An arginine on an exposed strand sat at the heart of the site, with much of a nanobody's CDR2 loop gathered around it. It belonged to the target, a WxcM-like domain-containing protein from Desulfovibrio sp. X2.

Target sequence: MHPKLTIVNLPVTGEFRPTKRAADDRGELHLIEDGASFGHLACFTLRPGPGRFRGGHSHRVRSEHLYVVSGSFEIECADLDTGERFALRLAPGDKAVIRPGLAHRLRALGEAGAGEATAVEYYEGAYDRDDDIPYAFDG

Starting nanobody: QVQLVESGGGLVQAGGSLRLSCAASGFTFSNRVMYWYRQAPGKEREWVAAIDGFRFSTEYADSVKGRFTISRDNAKNTVYLQMNSLKPEDTAVYYCYVYIGGDYWGQGTQVTVSA

Folding the sequences together gives this model.
Amino acid sequence: MHPKLTIVNLPVTGEFRPTKRAADDRGELHLIEDGASFGHLACFTLRPGPGRFRGGHSHRVRSEHLYVVSGSFEIECADLDTGERFALRLAPGDKAVIRPGLAHRLRALGEAGAGEATAVEYYEGAYDRDDDIPYAFDG
Amino acid sequence: QVQLVESGGGLVQAGGSLRLSCAASGFTFSNRVMYWYRQAPGKEREWVAAIDGFRFSTEYADSVKGRFTISRDNAKNTVYLQMNSLKPEDTAVYYCYVYIGGDYWGQGTQVTVSA
Repeated sequence: MHPKLTIVNLPVTGEFRPTKRAADDRGELHLIEDGASFGHLACFTLRPGPGRFRGGHSHRVRSEHLYVVSGSFEIECADLDTGERFALRLAPGDKAVIRPGLAHRLRALGEAGAGEATAVEYYEGAYDRDDDIPYAFDG
Repeated sequence: QVQLVESGGGLVQAGGSLRLSCAASGFTFSNRVMYWYRQAPGKEREWVAAIDGFRFSTEYADSVKGRFTISRDNAKNTVYLQMNSLKPEDTAVYYCYVYIGGDYWGQGTQVTVSA
């Protein structure tokens, strides 16, 4: 795994745990964070298909937290310090921490016209537009 | 230059099995998501499956779940598609695909499933 990207999949379990997933005939419960403070929390969706991306940026100071609720994404990354480029799949229950200096862009996996992929993003501090540095993945 | 070369296609009766291979070169295979797509006559190209190189995490189109298995061998720079319980609806040209700042497709391999 890359030093600027950490991914942990939250287990689906009946055991008592501060973070996990649970599923039964009522639906799903996602216990994403326990005890953490954060000043920015957002939920977004993304439809599969050409030209549909979210992100396209890095952060100078803050780590971005990203949790996949449903569907799947490809996350494309570029390390601004080393020039390394890579991509990997984010699956439901994946909890990712994207550290400063790793540019990233998401696209949803699936058939065109399929349902949306859904994720939650959060930071430990308030949103700061000046910490959001655009990165051109295509050129 | 990025190259993707599919093989293993052919004619098979319904209920049969085939294993497709895609040999990859010209990029760091182990750190990219690899995909299979297919295109049936008169239809748009559709996604079939994906697998990443770090955790081998997989995703499938609903129409193939439980029947198809995507896998990879990073030492051989090869991605596979094991296709079981084949149906005539699976008849298509199958393409290997990778996104590296742009779209890269193989030439495709024909799979024909007879009733």

Both chains are numbered sequentially, with no antibody numbering scheme. All structures and binding outcomes were computed, and none was measured in an experiment.

The starting nanobody was the current lead when p.Arg32Asn+p.Tyr99Lys+p.Gly101Asp was tried. In CDR1, Arg32 formed a salt bridge with target Glu76 and lay against Phe86. In CDR3, Tyr99 rested on target Glu76 and Arg107 and hydrogen-bonded to Arg105 and Asp138, while Gly101 only grazed the surface. The result was a large predicted loss. The binder could not be placed reliably, perhaps because both loops had lost polar contacts.

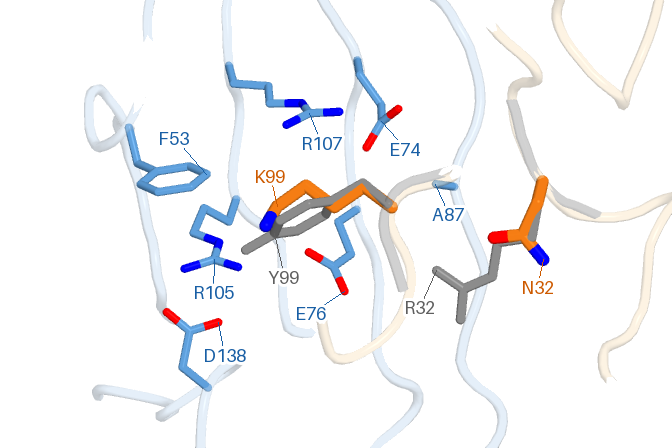
Substitutions p.Arg32Asn+p.Tyr99Lys are overlaid on the earlier pose near target Glu76, Arg105 and Asp138, with old side chains gray, new ones orange and target residues blue. These views use one predicted model apiece and draw its polar contacts as dashes; the text counts only contacts that most of the models share.

Next, p.Val33Ala shortened a CDR1 side chain that nestled against target Glu74 and Leu88. This design was predicted to bind far worse. No dependable complex emerged, suggesting that valine's extra carbons filled space that mattered.

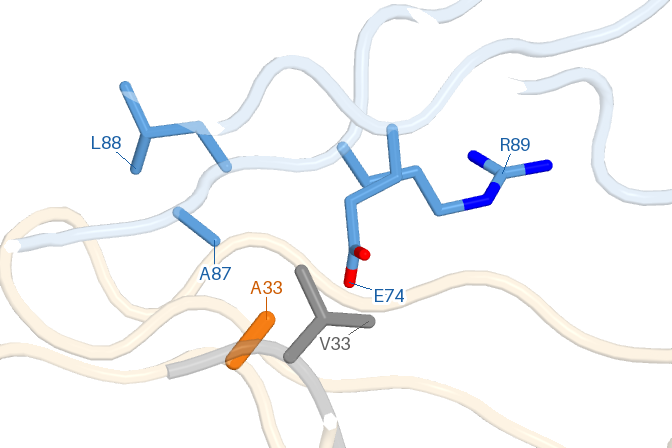
The p.Val33Ala substitution is shown beside target Glu74, Ala87, Leu88 and Arg89.

With p.Tyr35Phe+p.Tyr99Phe+p.Gly101Ala, two tyrosines lost their hydroxyls and the peripheral glycine gained a methyl. CDR1's Tyr35 had hydrogen-bonded to target Glu74 and touched Leu109, while Tyr99 had bonded to target Arg105 and Asp138. Predicted binding was sharply reduced, and the binder's position became uncertain. The missing hydrogen bonds may have contributed, but no substitution could be singled out.

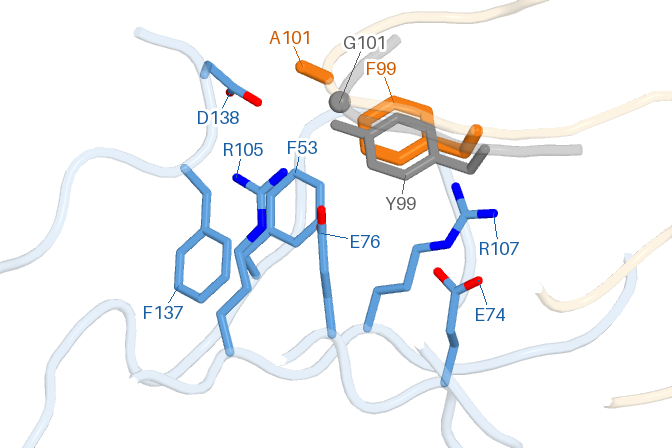
Substitutions p.Tyr99Phe+p.Gly101Ala appear with target Glu76, Arg105, Arg107 and Asp138.

In CDR2, p.Ser57Asn replaced a serine that both touched and hydrogen-bonded to the target's central arginine, Arg89. A predicted loss followed. Asparagine kept the contact but not the bond, so the shorter hydroxyl probably had the better geometry.

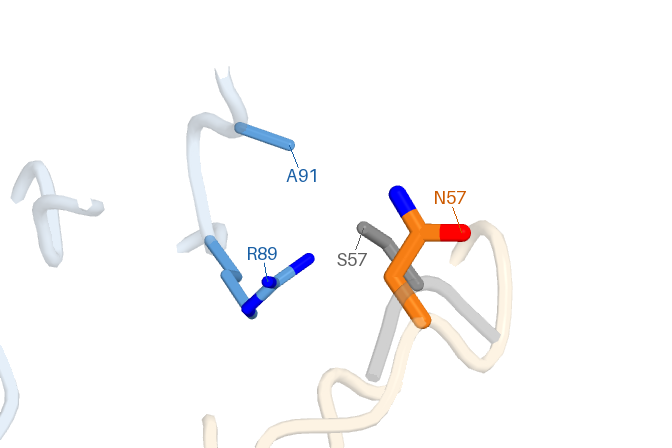
The p.Ser57Asn substitution is drawn next to target Arg89 and Ala91.

All three loops changed in p.Asn31Tyr+p.Thr58Asp+p.Tyr99Lys. Asn31 lay on target Phe86 and paired backbones with Ala87, Thr58's backbone bonded to target Arg89, and Tyr99 spanned the target's charged patch around Arg105. The design fared far worse in prediction and yielded no trustworthy arrangement. It shared Lys99 with the first design, though neither isolated that residue.

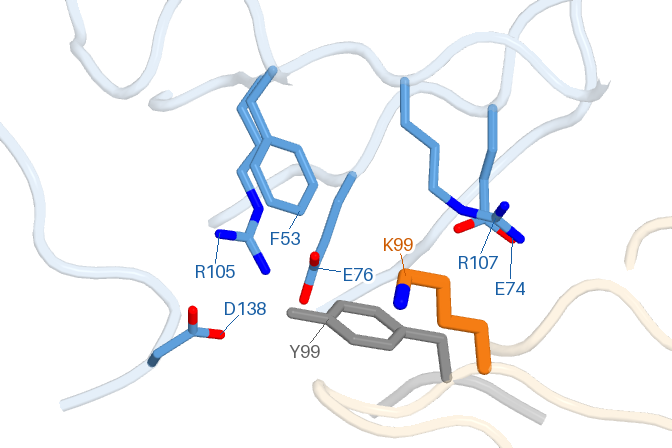
The p.Tyr99Lys substitution is seen among target Phe53, Glu76, Arg105, Arg107 and Asp138.

On its own, p.Tyr99Arg exchanged that same tyrosine, with its bonds to target Arg105 and Asp138, for a long, positively charged side chain. Predicted binding improved, and this became the current lead. Arg99 lay against target Phe53 and Arg107, despite the like charges of Arg105 and Arg107, and the binder's Gly101 backbone gained a hydrogen bond to target Glu76. Arginine's flat guanidinium can stack on rings and other arginines in a way lysine cannot, which may have offset the repulsion.

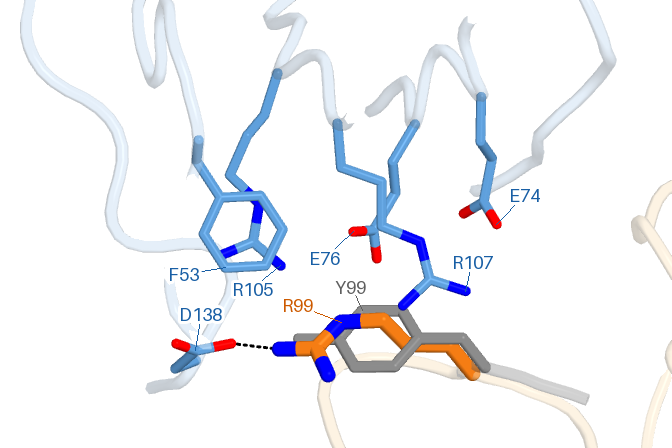
Target Phe53, Glu76, Arg105, Arg107 and Asp138 surround p.Tyr99Arg.

Onto this lead came p.Val33Tyr+p.Asp52Glu+p.Gly101Val. Val33 contacted target Glu74, Ala87 and Leu88, CDR2's Asp52 sat against target Leu88 and bonded to the backbone of Arg89, and Gly101 held its new bond. The predicted loss was large. Without a credible complex the cause stayed open, although three larger side chains could well have crowded the interface.

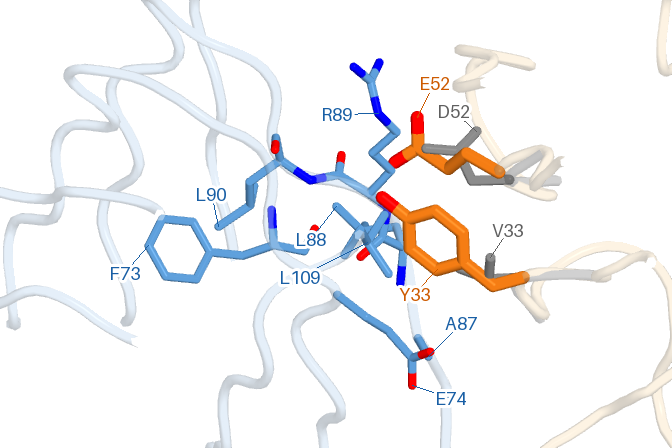
Substitutions p.Val33Tyr+p.Asp52Glu are laid onto the earlier pose by target Glu74, Leu88 and Arg89.

The single substitution p.Asp52Leu put a nonpolar group of similar size where aspartate had bonded to the backbone of target Arg89. It was predicted to bind much worse, with no well-defined binding mode. Leucine's side chain cannot accept a hydrogen bond, so that link to the strand was probably important.

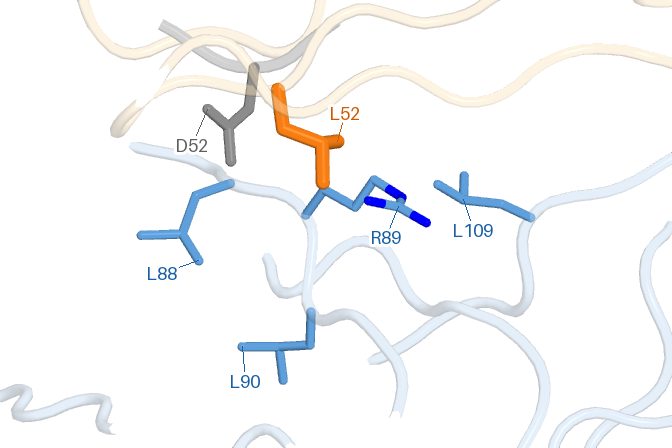
The p.Asp52Leu substitution is superimposed on the earlier pose beside target Leu88, Arg89 and Leu90.

Then came p.Asn31Leu+p.Val33Leu+p.Gly101Asp. Asn31 had bonded to the target backbone at Arg85 and Ala87 while touching Phe86, Val33 had rested by target Glu74 and Leu88, and Gly101 had bonded to target Glu76. A predicted gain made this the current lead. Leu31 kept the Ala87 bond and Phe86 contact and added target Glu84, Leu33 reached target Arg89, and Asp101 gave up the Glu76 bond and merely brushed target Arg85. Fuller packing along the strand was a plausible reason, though the credit could not be divided.

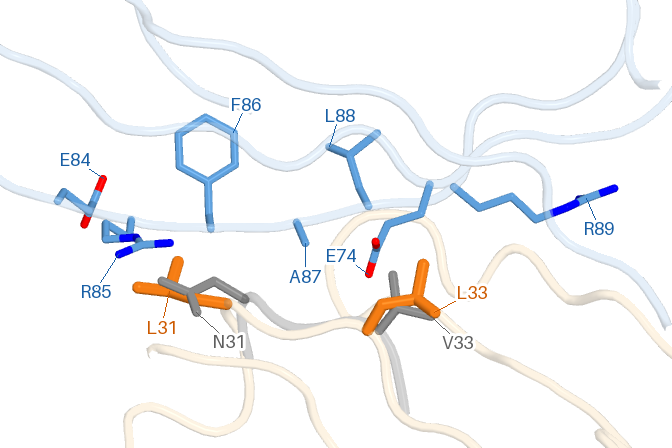
Substitutions p.Asn31Leu+p.Val33Leu are shown along target Glu84 to Arg89, with Glu74 nearby.

With p.Arg32Ile, a branched hydrocarbon replaced the arginine that paired with target Glu76 and leaned on Phe86. Predicted binding was reduced. Ile32 made only glancing contact with target Arg85, Phe86 and Ala87, and although the binder's Arg99 now touched Glu76, that apparently did not make up for the lost reach and charge.

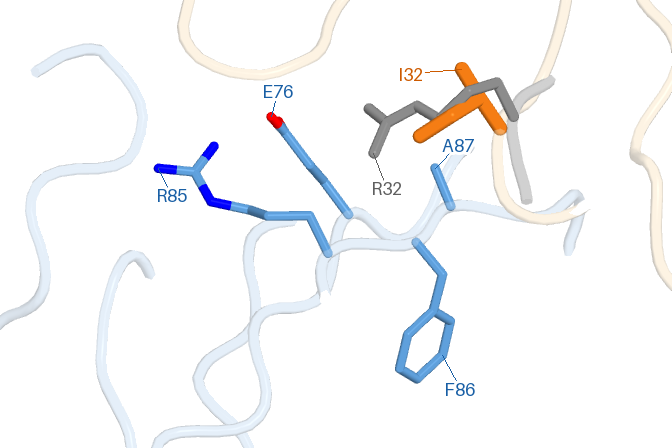
The p.Arg32Ile substitution appears near target Glu76, Arg85, Phe86 and Ala87.

Another design carried p.Arg55Tyr+p.Thr58Asn+p.Arg99Lys. CDR2's Arg55 touched target Met1 and Ile7, bonded to the Arg89 backbone and formed a salt bridge with Asp94. Thr58's backbone bonded to target Arg89, and Arg99 by now paired with target Asp138. Predicted binding fell steeply, leaving no reliable model of the complex. Tyrosine could not have kept the Asp94 salt bridge, but the other substitutions may also have hurt.

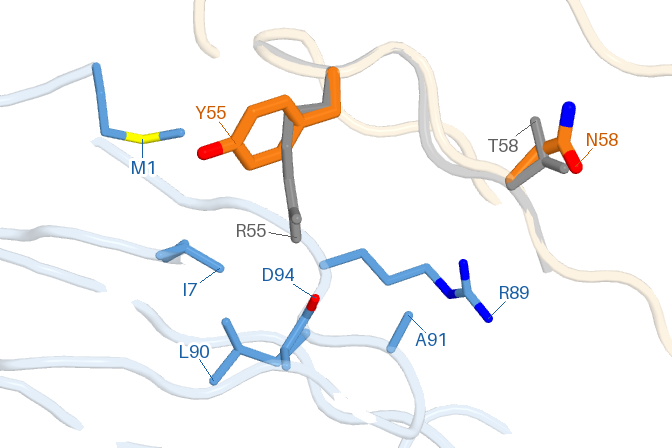
Substitutions p.Arg55Tyr+p.Thr58Asn are placed on the earlier pose with target Met1, Ile7, Arg89 and Asp94.

Back in CDR1, p.Tyr35Asp removed the tyrosine that bonded to target Glu74 and lay against Leu109. The design was predicted to bind better and became the current lead. Asp35 formed a salt bridge with target Arg107, and the binder's Arg99 settled against target Glu76. The ion pair seemingly outweighed the old contacts, a trade the earlier phenylalanine could not offer.

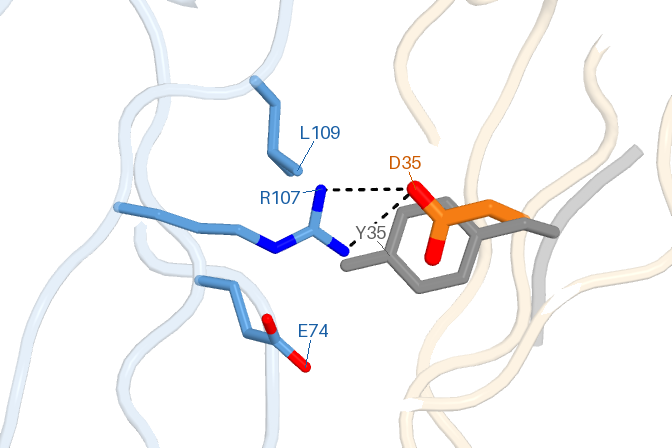
The p.Tyr35Asp substitution is shown with target Glu74, Arg107 and Leu109.

The substitution p.Thr58Ala trimmed a residue whose backbone bonded to target Arg89. Predicted binding was essentially unchanged, and the current lead kept its threonine. Alanine made the same bond, which likely explained the tolerance, although the binder's Glu59 lost a hydrogen bond to target Ser72.

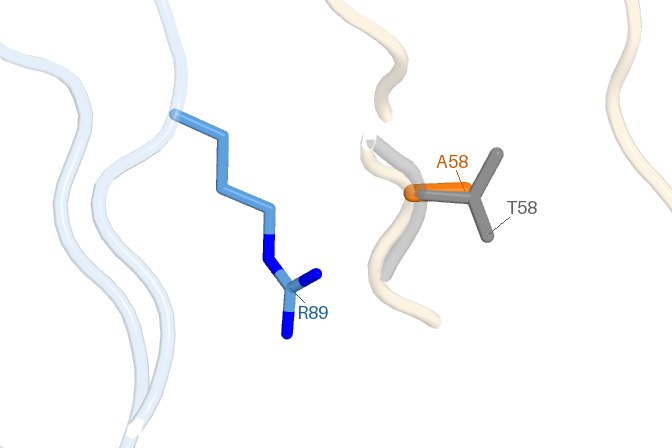
Target Arg89 is drawn beside p.Thr58Ala.

At the start of CDR2, p.Ala50Tyr enlarged a small side chain that sat against target Leu109. This brought a large predicted loss. No convincing placement was found, possibly because a ring could not fit where a methyl already met the target.

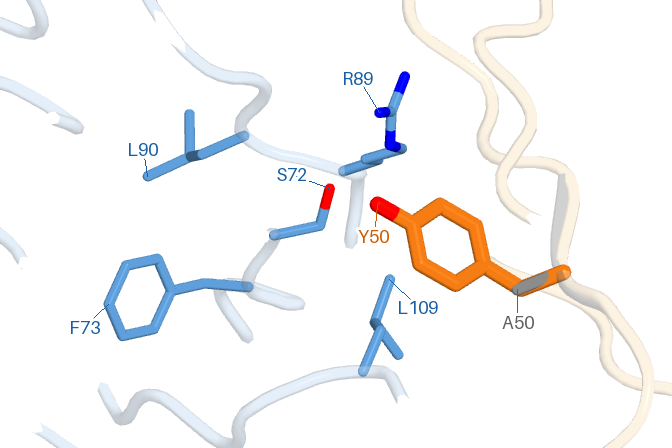
The p.Ala50Tyr substitution is overlaid on the earlier pose near target Ser72, Arg89 and Leu109.

In p.Leu31Glu+p.Glu59Gln+p.Arg99Thr, each loop again took one substitution. Leu31 had contacted target Glu84 and Phe86, Glu59 had bonded to target Ser72 and paired with Arg89, and Arg99 had touched target Phe53 and Glu76 while pairing with Asp138. Predicted binding was greatly reduced. Glu31 brought its negative charge close to target Glu84, Gln59 held Arg89 by a hydrogen bond instead of a salt bridge, and Thr99 scarcely reached the target. Any of these could have contributed.

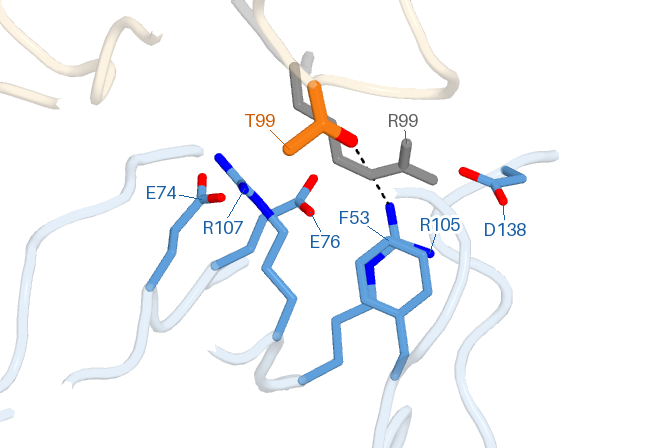
The p.Arg99Thr substitution is seen with target Phe53, Glu76, Arg105, Arg107 and Asp138.

The best design overall carried p.Asn31Leu+p.Val33Leu+p.Tyr35Asp+p.Tyr99Arg+p.Gly101Asp and was predicted to bind far better than the start, with a confidently modelled interface.

Final nanobody: QVQLVESGGGLVQAGGSLRLSCAASGFTFSLRLMDWYRQAPGKEREWVAAIDGFRFSTEYADSVKGRFTISRDNAKNTVYLQMNSLKPEDTAVYYCYVRIDGDYWGQGTQVTVSA

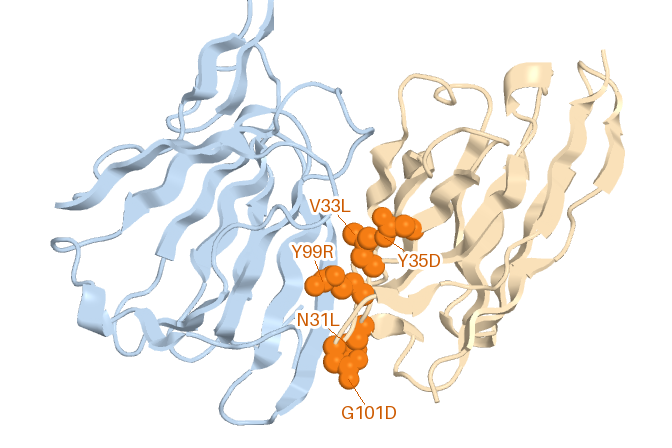
The whole final complex shows the target in pale blue and the binder in pale orange, with side chains that differ from the start as orange spheres.

The predictions favored a binder that followed the target strand from Glu84 to Arg89 closely. In CDR1, that meant a backbone bond from position 31, a long arginine at 32 and a medium-sized aliphatic side chain at 33, with the leucines at 31 and 33 supported only as part of a combination. In CDR2, Asp52, Arg55, Ser57 and Glu59 held target Arg89 through polar contacts, while position 58 worked through its backbone and tolerated alanine. At the target's mixed-charge patch, the models preferred an aspartate at binder position 35, facing Arg107, and an arginine at 99, reaching Phe53 and Asp138.

The clearest things to avoid were shrinking binder position 33 to alanine, putting a ring at 50, making 32 or 52 nonpolar, and giving up the hydrogen bond at 57. Tyrosine at 33 or 55, an acid at 31, and lysine or threonine at 99 also accompanied large predicted losses, though only alongside other substitutions.